Shaping a Minibinder Against a Serine/Threonine Protein Kinase

The target is a serine/threonine protein kinase, possibly a single domain of it: MSPSWKQFGIKAEFVERVKVKMKNPATKERIKGLLEGITKYDLQDRAKVRKWAKTFAKILNEPLTETQEDQLVNFIIAQKIDPNNMLHLIKLYTMFR

The starting binder has 87 residues: QKKKKKKLKKLAELLSELLNLLKEFVKSGDKKKNLKKYNKKAKIIVFDHIFDEDDEEEEEDEELEEEEEEMIRAFNKKQEKELKKLQ

Predicted starting complex, target first:
């Protein structure tokens, strides 16, 4: 089975570029700050997730088309992430390794 | 086979780190405050591990997925045992 984010149209090259840019400590800290306090209800709100995707892309200097924004939003909504559930977070880790 | 063992080893390291952190916070006296601190630190640990790995790639290995799921299930049992000490 292919990785579930590929099934949503997210490109492997994009994921690789994000991983490289996230090795920068200042960038990583900005993203950690952006994600601070997010609830599972926020992660099911399409408008909030789209806003975060735009801010994420701006911090990483990775311009997104509207289609790419939709793909990211659809993926996040489908994962039904609870940030306080370590099993969900560990599953995300295995998905992106 | 080498790539599969490396991925499983990295997962085992993450799970061990999370469990050890949980045990540390269970020992101290303020149960509610400690659980919040644990959750905050655990999220950071997982976040850092996602981006720490070089991309060796590939794949979708159904046998690997099954083995990872078993490790996660074993971790969940251990985590539940530790959390019950807070009850």
């Amino acid at each position: 089975m292919s990785p579930s984010w590929k099934q949503f149209g997210i490109k492997a090259e994009f994921v690789e570029r994000v991983k490289v840019k996230m090795k920068n400590p200042a960038t990583k800290e900005r993203i950690k700050g952006l994600l601070e306090g997010i609830t599972k209800y926020d992660l099911q709100d399409r408008a909030k997730v789209r806003k975060w995707a735009k801010t994420f892309a701006k911090i990483l200097n990775e311009p997104l088309t509207e289609t790419q924004e939709d793909q990211l939003v659809n993926f996040i909504i489908a994962q039904k992430i609870d940030p306080n559930n370590m099993l969900h977070l560990i599953k995300l880790y295995t998905m992106f390794r | 086979q080498k790539k599969k063992k490396k991925k499983l080893k990295k997962l085992a390291e993450l799970l061990s780190e999370l469990l050890n952190l949980l045990k540390e916070f269970v020992k101290s006296g303020d149960k509610k405050k400690n659980l919040k601190k644990y959750n905050k630190k655990a999220k950071i640990i997982v976040f850092d591990h996602i981006f720490d790995e070089d991309d060796e790639e590939e794949e979708e290995d159904e046998e690997l997925e099954e083995e990872e799921e078993e490790m996660i299930r074993a971790f969940n049992k251990k985590q539940e045992k530790e959390l019950k000490k807070l009850q």

The site is mostly helical. On the target, Met22, Ile31 and Leu35 offer a hydrophobic patch bordered by Lys19, Lys23, Lys28 and Lys32, while Met86, Leu87, Leu89, Ile90, Tyr93 and Thr94 form a largely nonpolar stretch. The binder meets them with three helices and a loop. The structures and binding effects described here are all predicted by computation, not measured. Each candidate is compared with the template, the best design so far, and replacements are always in the binder.

1. Leu11→Met + Val46→Ser. Leu11, in the first helix, rests on the target's Tyr93 and Thr94, and Val46, in the second, on its Leu89. The candidate is a far poorer predicted binder, and the starting template stays. No reliable pose emerges. Putting a small polar serine against leucine may be costly, though the two effects are not separated.

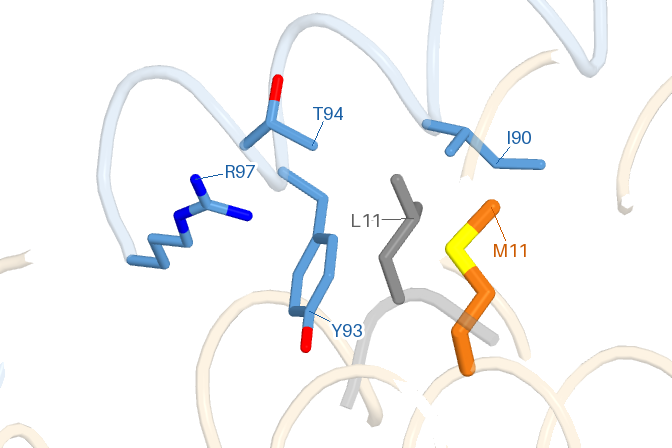
Leu11→Met beside target Ile90, Tyr93 and Thr94, with the old side chain gray, the new one orange and target residues blue. Each close-up shows one of several predicted models, with close polar atoms joined by dashes; some don't hold up in repeat predictions, and the text doesn't count them.

2. Phe47→Trp + Phe51→Glu. Both sit in the second helix, Phe47 against the target's Met22, Lys28, Ile31, Lys32 and Leu35, and Phe51 against its Lys19 and Met22. The pair is predicted to impair binding and is dropped. Trp47 misses Ile31 and Leu35, and Glu51 turns to salt bridges with Lys28 and Lys32. Binder Val46 also leaves Leu89, and Asp48 loses Lys28. The new charge pairs apparently cannot repay the lost packing.

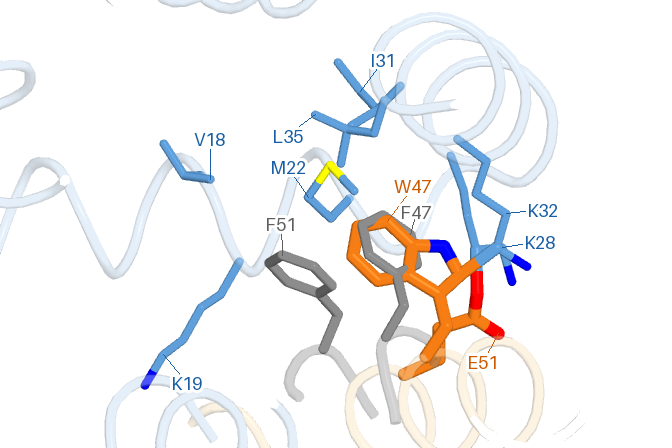
Phe47→Trp + Phe51→Glu with target Lys19, Met22, Lys28, Ile31, Lys32 and Leu35.

3. Asp48→Ala + Glu60→Asp. Asp48, in the second helix, forms salt bridges with target Lys28 and Lys32, while loop residue Glu60 touches target Ser2. This candidate is predicted to bind much worse and is set aside. Its placement is uncertain, but alanine would leave those lysines without their polar partner, a plausible cause.

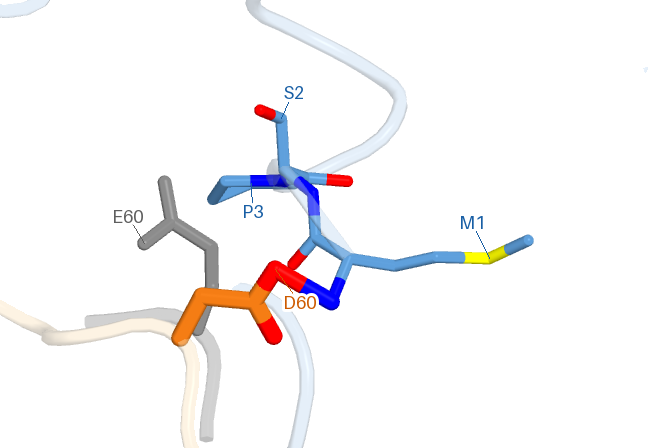
Glu60→Asp near target Met1, Ser2 and Pro3.

4. Asp48→Glu + Phe51→Tyr. Asp48 pairs with the target's Lys28 and Lys32, and Phe51 lies on its Lys19 and Met22. The result is a poorer predicted binder, so the template stands. There is no trustworthy pose to inspect. Both replacements are conservative, suggesting that either the acid's reach or an added ring hydroxyl matters here.

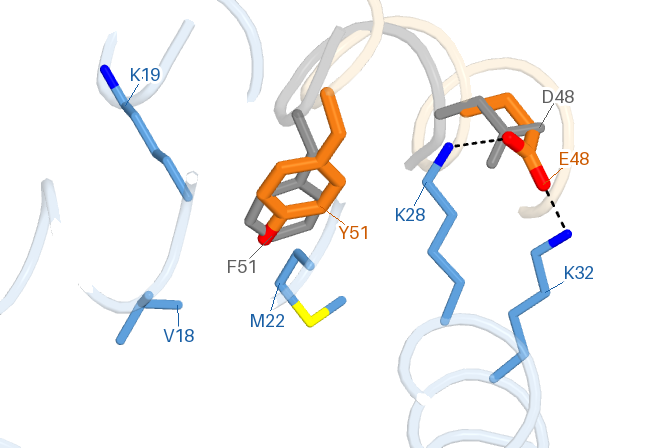
Asp48→Glu + Phe51→Tyr with target Lys19, Met22, Lys28 and Lys32.

5. Phe47→Asp + His49→Val. Phe47 covers the target's Met22, Ile31 and Leu35, and nearby His49 leans on target Tyr93. Together the replacements are predicted to impair binding severely, and neither is kept. The binder cannot be placed with confidence. Burying a carboxylate on hydrophobic surface is probably expensive, and losing the histidine ring may add to the cost.

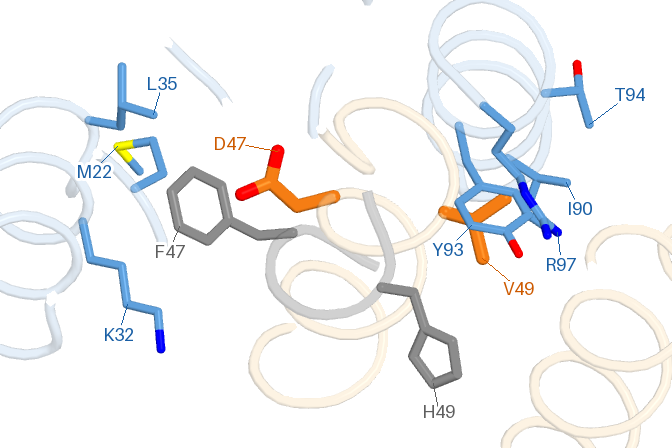
Phe47→Asp + His49→Val, overlaid on the template's pose, with target Met22, Lys32, Leu35 and Tyr93.

6. Leu11→Met + Glu58→Phe. Leu11 touches target Tyr93 and Thr94, whereas Glu58, in the loop, has no steady partner. The candidate is a better predicted binder and becomes the template. Met11 keeps leucine's contacts, and Phe58 settles on the target's Pro3, Trp5, Ala12, Val15 and Phe96. Covering this additional hydrophobic patch is the likely gain. Methionine's presence here also points to serine as the trouble in candidate 1.

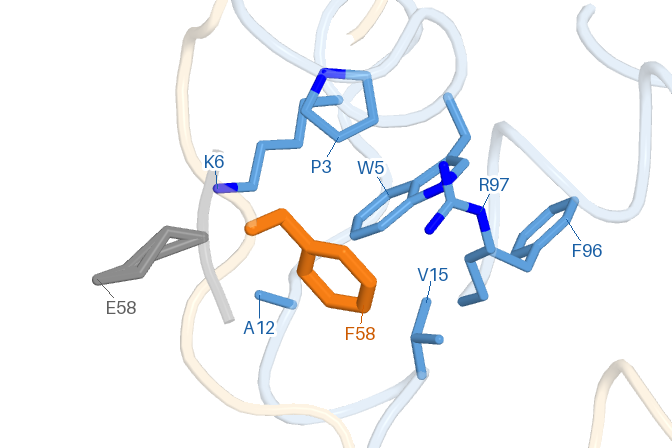
Glu58→Phe with target Pro3, Trp5, Ala12, Val15 and Phe96.

7. Phe58→Glu + Asn76→Gln. Phe58 occupies the patch around target Trp5, and Asn76, in the third helix, touches target Leu87. Binding is predicted to be worse, and the template is retained. Gln76 still reaches Leu87, but Glu58 finds no lasting contact, which supports the inference that the ring drove the previous gain.

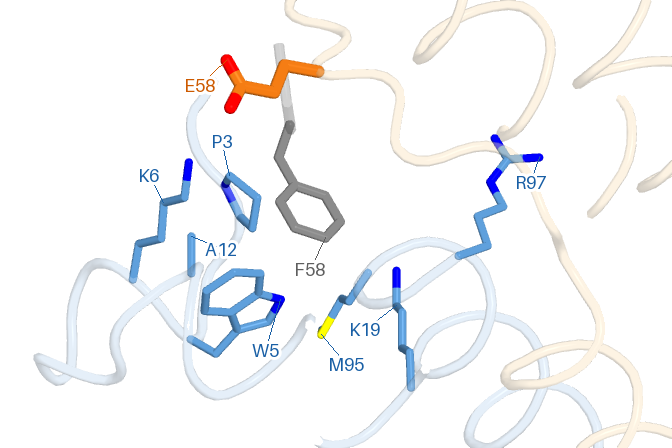
Phe58→Glu near target Pro3, Trp5 and Ala12.

8. Phe47→Tyr + Glu53→Asn. Phe47 spans the target patch from Met22 to Leu35, while loop residue Glu53 only grazes target Lys19. This is a poorer predicted binder and is not carried forward. Tyr47 retains only Leu35, and Asn53 has no stable partner. Binder Ile50 gains target Leu92 and Phe96, but binder Lys43 loses its hydrogen bond to Asn84. The patch seems to accommodate the added hydroxyl badly.

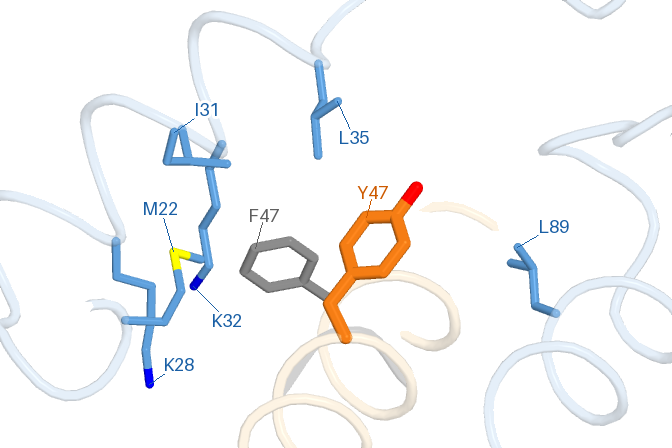
Phe47→Tyr with target Met22, Lys28, Ile31, Lys32 and Leu35.

9. Lys10→Arg + Asp48→Asn. Lys10, in the first helix, brushes target Tyr93, and Asp48 bridges to target Lys28 and Lys32. The pair is predicted to improve binding, and both enter the template. Arg10 remains peripheral, while Asn48 hydrogen-bonds to the same lysines. The backbones of binder Phe51 and Asp52 now bond to target Lys23, and Asp55 meets target Lys19. Better seating of this segment may explain the gain, but neither replacement can be credited alone.

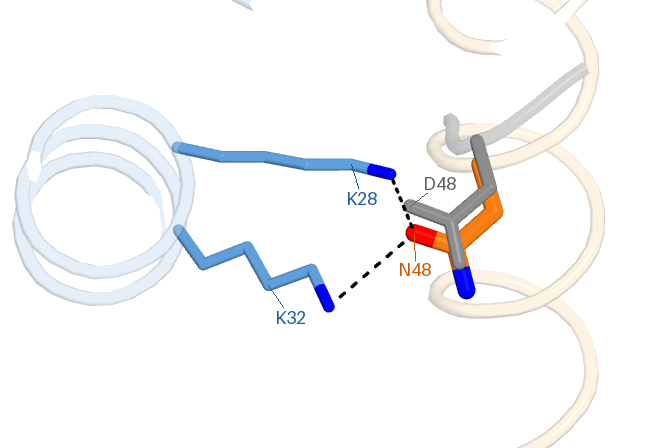
Asp48→Asn with target Lys28 and Lys32.

10. Lys43→Arg + Gln79→Met. Lys43, in the second helix, contacts target Pro83 and Leu89 and hydrogen-bonds to Asn84. Gln79, in the third, scarcely reaches target Met86 and Leu87. The candidate is predicted to bind better and takes over as template. Arg43 preserves lysine's contacts, and Met79 lies against Leu87. Binder Leu18 and Tyr38 gain Met86 and Asn39 gains Asn84, although Asn48 lets go of Lys32. Fuller coverage of this nonpolar stretch probably helps.

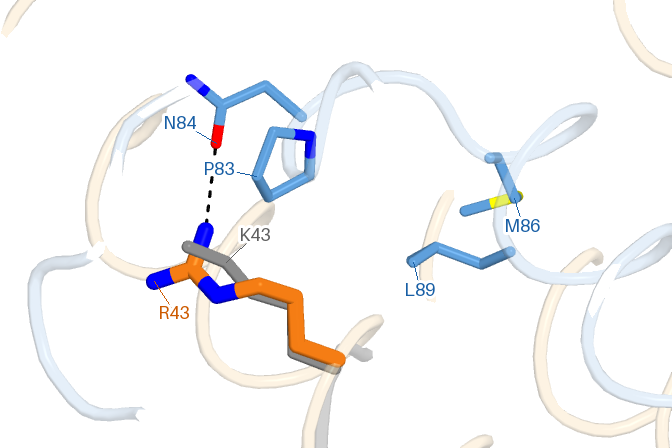
Lys43→Arg with target Pro83, Asn84, Met86 and Leu89.

11. Leu14→Asn + Glu68→Gln. Leu14, in the first helix, rests on target Tyr93. Glu68, in the third, touches target Thr94 and forms a salt bridge with Arg97. These are predicted to impair binding greatly and are discarded. Asn14 hydrogen-bonds to Tyr93 and Gln68 still touches Arg97, but the pose shifts. Binder Met11 leaves Tyr93 and Thr94, and Leu15 moves from Ile90 to Tyr93. Losing a hydrophobic support, a charge pair or both may unseat the helices.

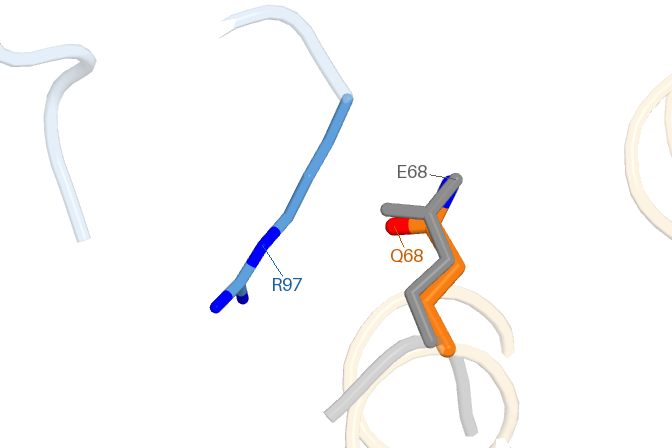
Glu68→Gln beside target Arg97, with the template overlaid on the new pose.

12. Met11→Leu + Asp55→Val. Met11 contacts target Tyr93 and Thr94, and loop residue Asp55 forms a salt bridge with target Lys19. Predicted binding is about the same, so the template stays. Leu11 keeps Tyr93, while Val55 lies against target Glu16, Lys19 and Val20. New packing may offset the lost salt bridge.

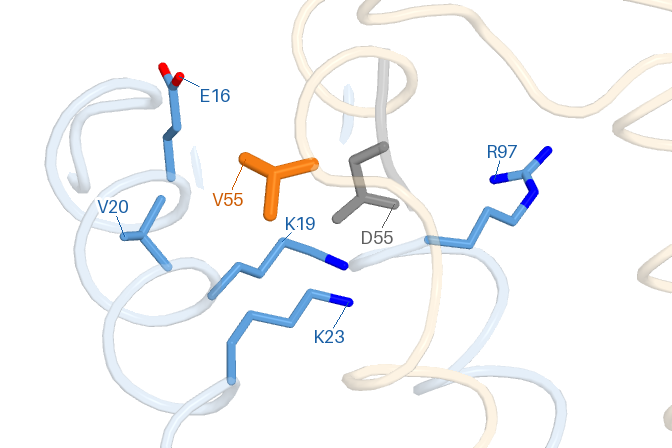
Asp55→Val with target Glu16, Lys19 and Val20.

13. Arg10→Tyr + Met11→Phe. Arg10 skims target Tyr93, and Met11 sits on Tyr93 and Thr94. The candidate is predicted to bind about equally well and is not adopted. Tyr10 stays marginal, and Phe11 adds target Ile90 without evident benefit. Position 11 appears to accept several large hydrophobic side chains.

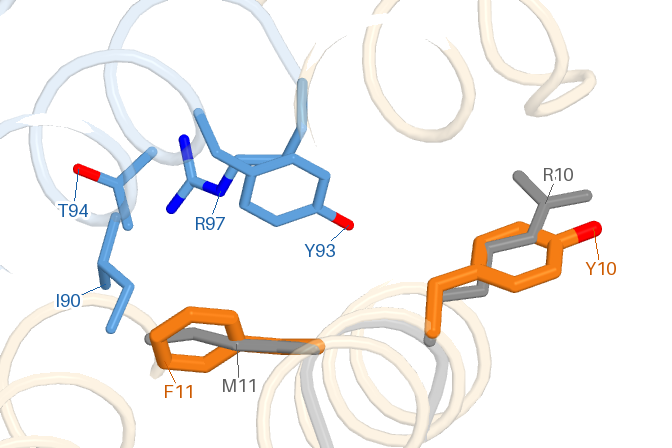
Arg10→Tyr + Met11→Phe with target Ile90, Tyr93 and Thr94.

14. Arg10→Glu + Phe47→Asp. Arg10 is at the edge of target Tyr93, while Phe47 is seated on the target's Met22, Ile31 and Leu35. A much poorer predicted binder results, leaving the template in place. No dependable pose is found. Asp47 is shared with candidate 5, making it the likelier cause, although the charge reversal at position 10 could contribute.

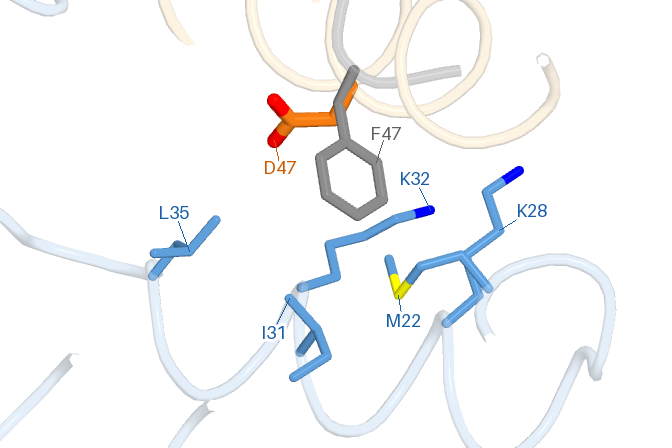
Phe47→Asp, overlaid on the template's pose, with target Met22, Lys28, Ile31, Lys32 and Leu35.

15. Tyr38→Phe + Asn76→Arg. Tyr38, in the second helix, touches target Met86, and Asn76 touches target Leu87. Predicted binding hardly changes, and neither is kept. Both new residues retain those partners, and binder Leu22 also reaches Met86. The tyrosine hydroxyl seems dispensable.

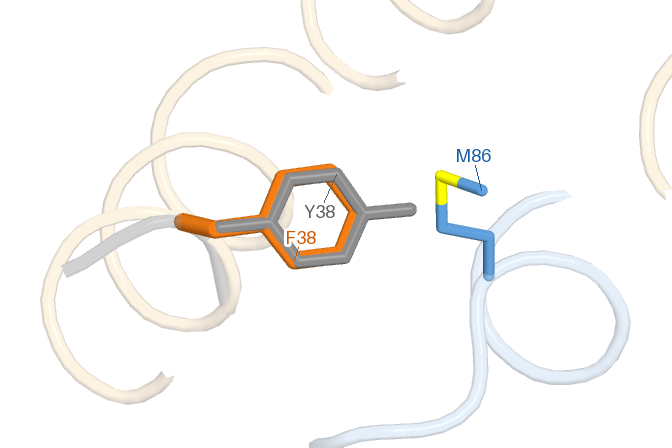
Tyr38→Phe beside target Met86.

16. Asn39→His + Asn48→Asp. Asn39, in the second helix, lies against target Asn84, and Asn48 hydrogen-bonds to target Lys28. The candidate is a comparable predicted binder, and the template holds. His39 bonds to the Asn84 backbone, and Asp48 restores the salt bridges to Lys28 and Lys32. Either short polar residue seems to suit position 48, a caution against crediting asparagine for candidate 9.

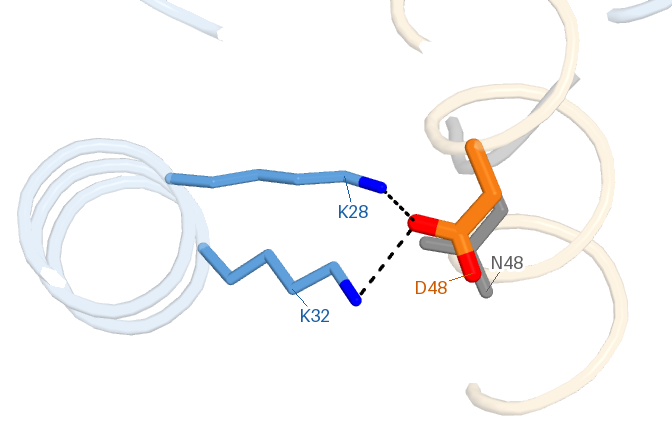
Asn48→Asp with target Lys28 and Lys32.

17. Glu60→Asn + Asn76→Glu. Glu60 touches the target's Met1 and Ser2, and Asn76 its Leu87. The pair is predicted to leave binding essentially unchanged and is not retained. Asn60 makes no steady contact, while Glu76 stays on Leu87. The contact with the target's N-terminus seems to matter little, which casts further suspicion on Ala48 in candidate 3.

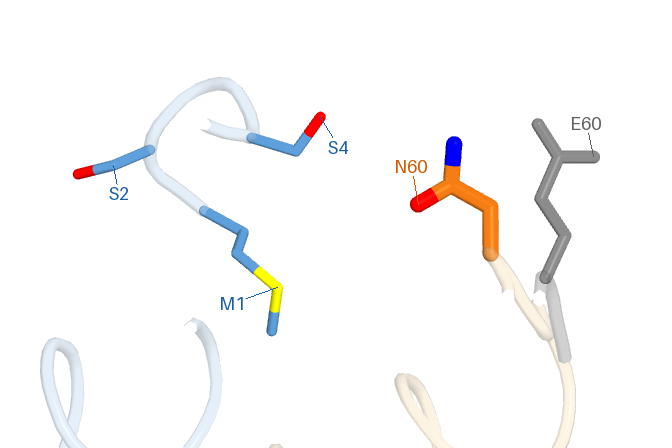
Glu60→Asn near target Met1, Ser2 and Ser4.

The best design is candidate 10, a far better predicted binder than the start, with a confidently modelled interface. It carries Lys10→Arg + Leu11→Met + Lys43→Arg + Asp48→Asn + Glu58→Phe + Gln79→Met.

Its sequence is: QKKKKKKLKRMAELLSELLNLLKEFVKSGDKKKNLKKYNKKARIIVFNHIFDEDDEEFEEDEELEEEEEEMIRAFNKKMEKELKKLQ

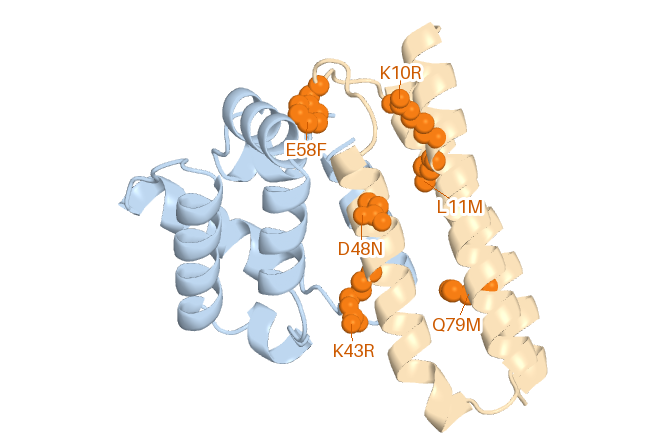
The final complex, with the target pale blue, the binder pale orange and side chains that differ from the start as orange spheres.

The predictions favor a binder that covers three largely hydrophobic areas of this target. The Met22, Ile31 and Leu35 patch prefers phenylalanine at binder position 47, with Phe51 alongside. The patch around target Trp5, Val15 and Phe96 favors Phe58 over glutamate. The stretch from target Met86 to Thr94 is served by binder Leu14, Val46, Met79 and a large hydrophobic residue at 11.

Around these areas, the predictions favor a short polar residue, Asn or Asp, at binder position 48 facing target Lys28, and retaining Arg43 by target Asn84 and Glu68 by target Arg97. Binder position 76 tolerates varied polar side chains. Since replacements come in pairs, individual assignments remain inferences. The choices to avoid are charge or extra bulk at 47, polar residues at 14 or 46, Ala or Glu at 48, and giving up an aromatic contact to gain salt bridges with the target's lysines.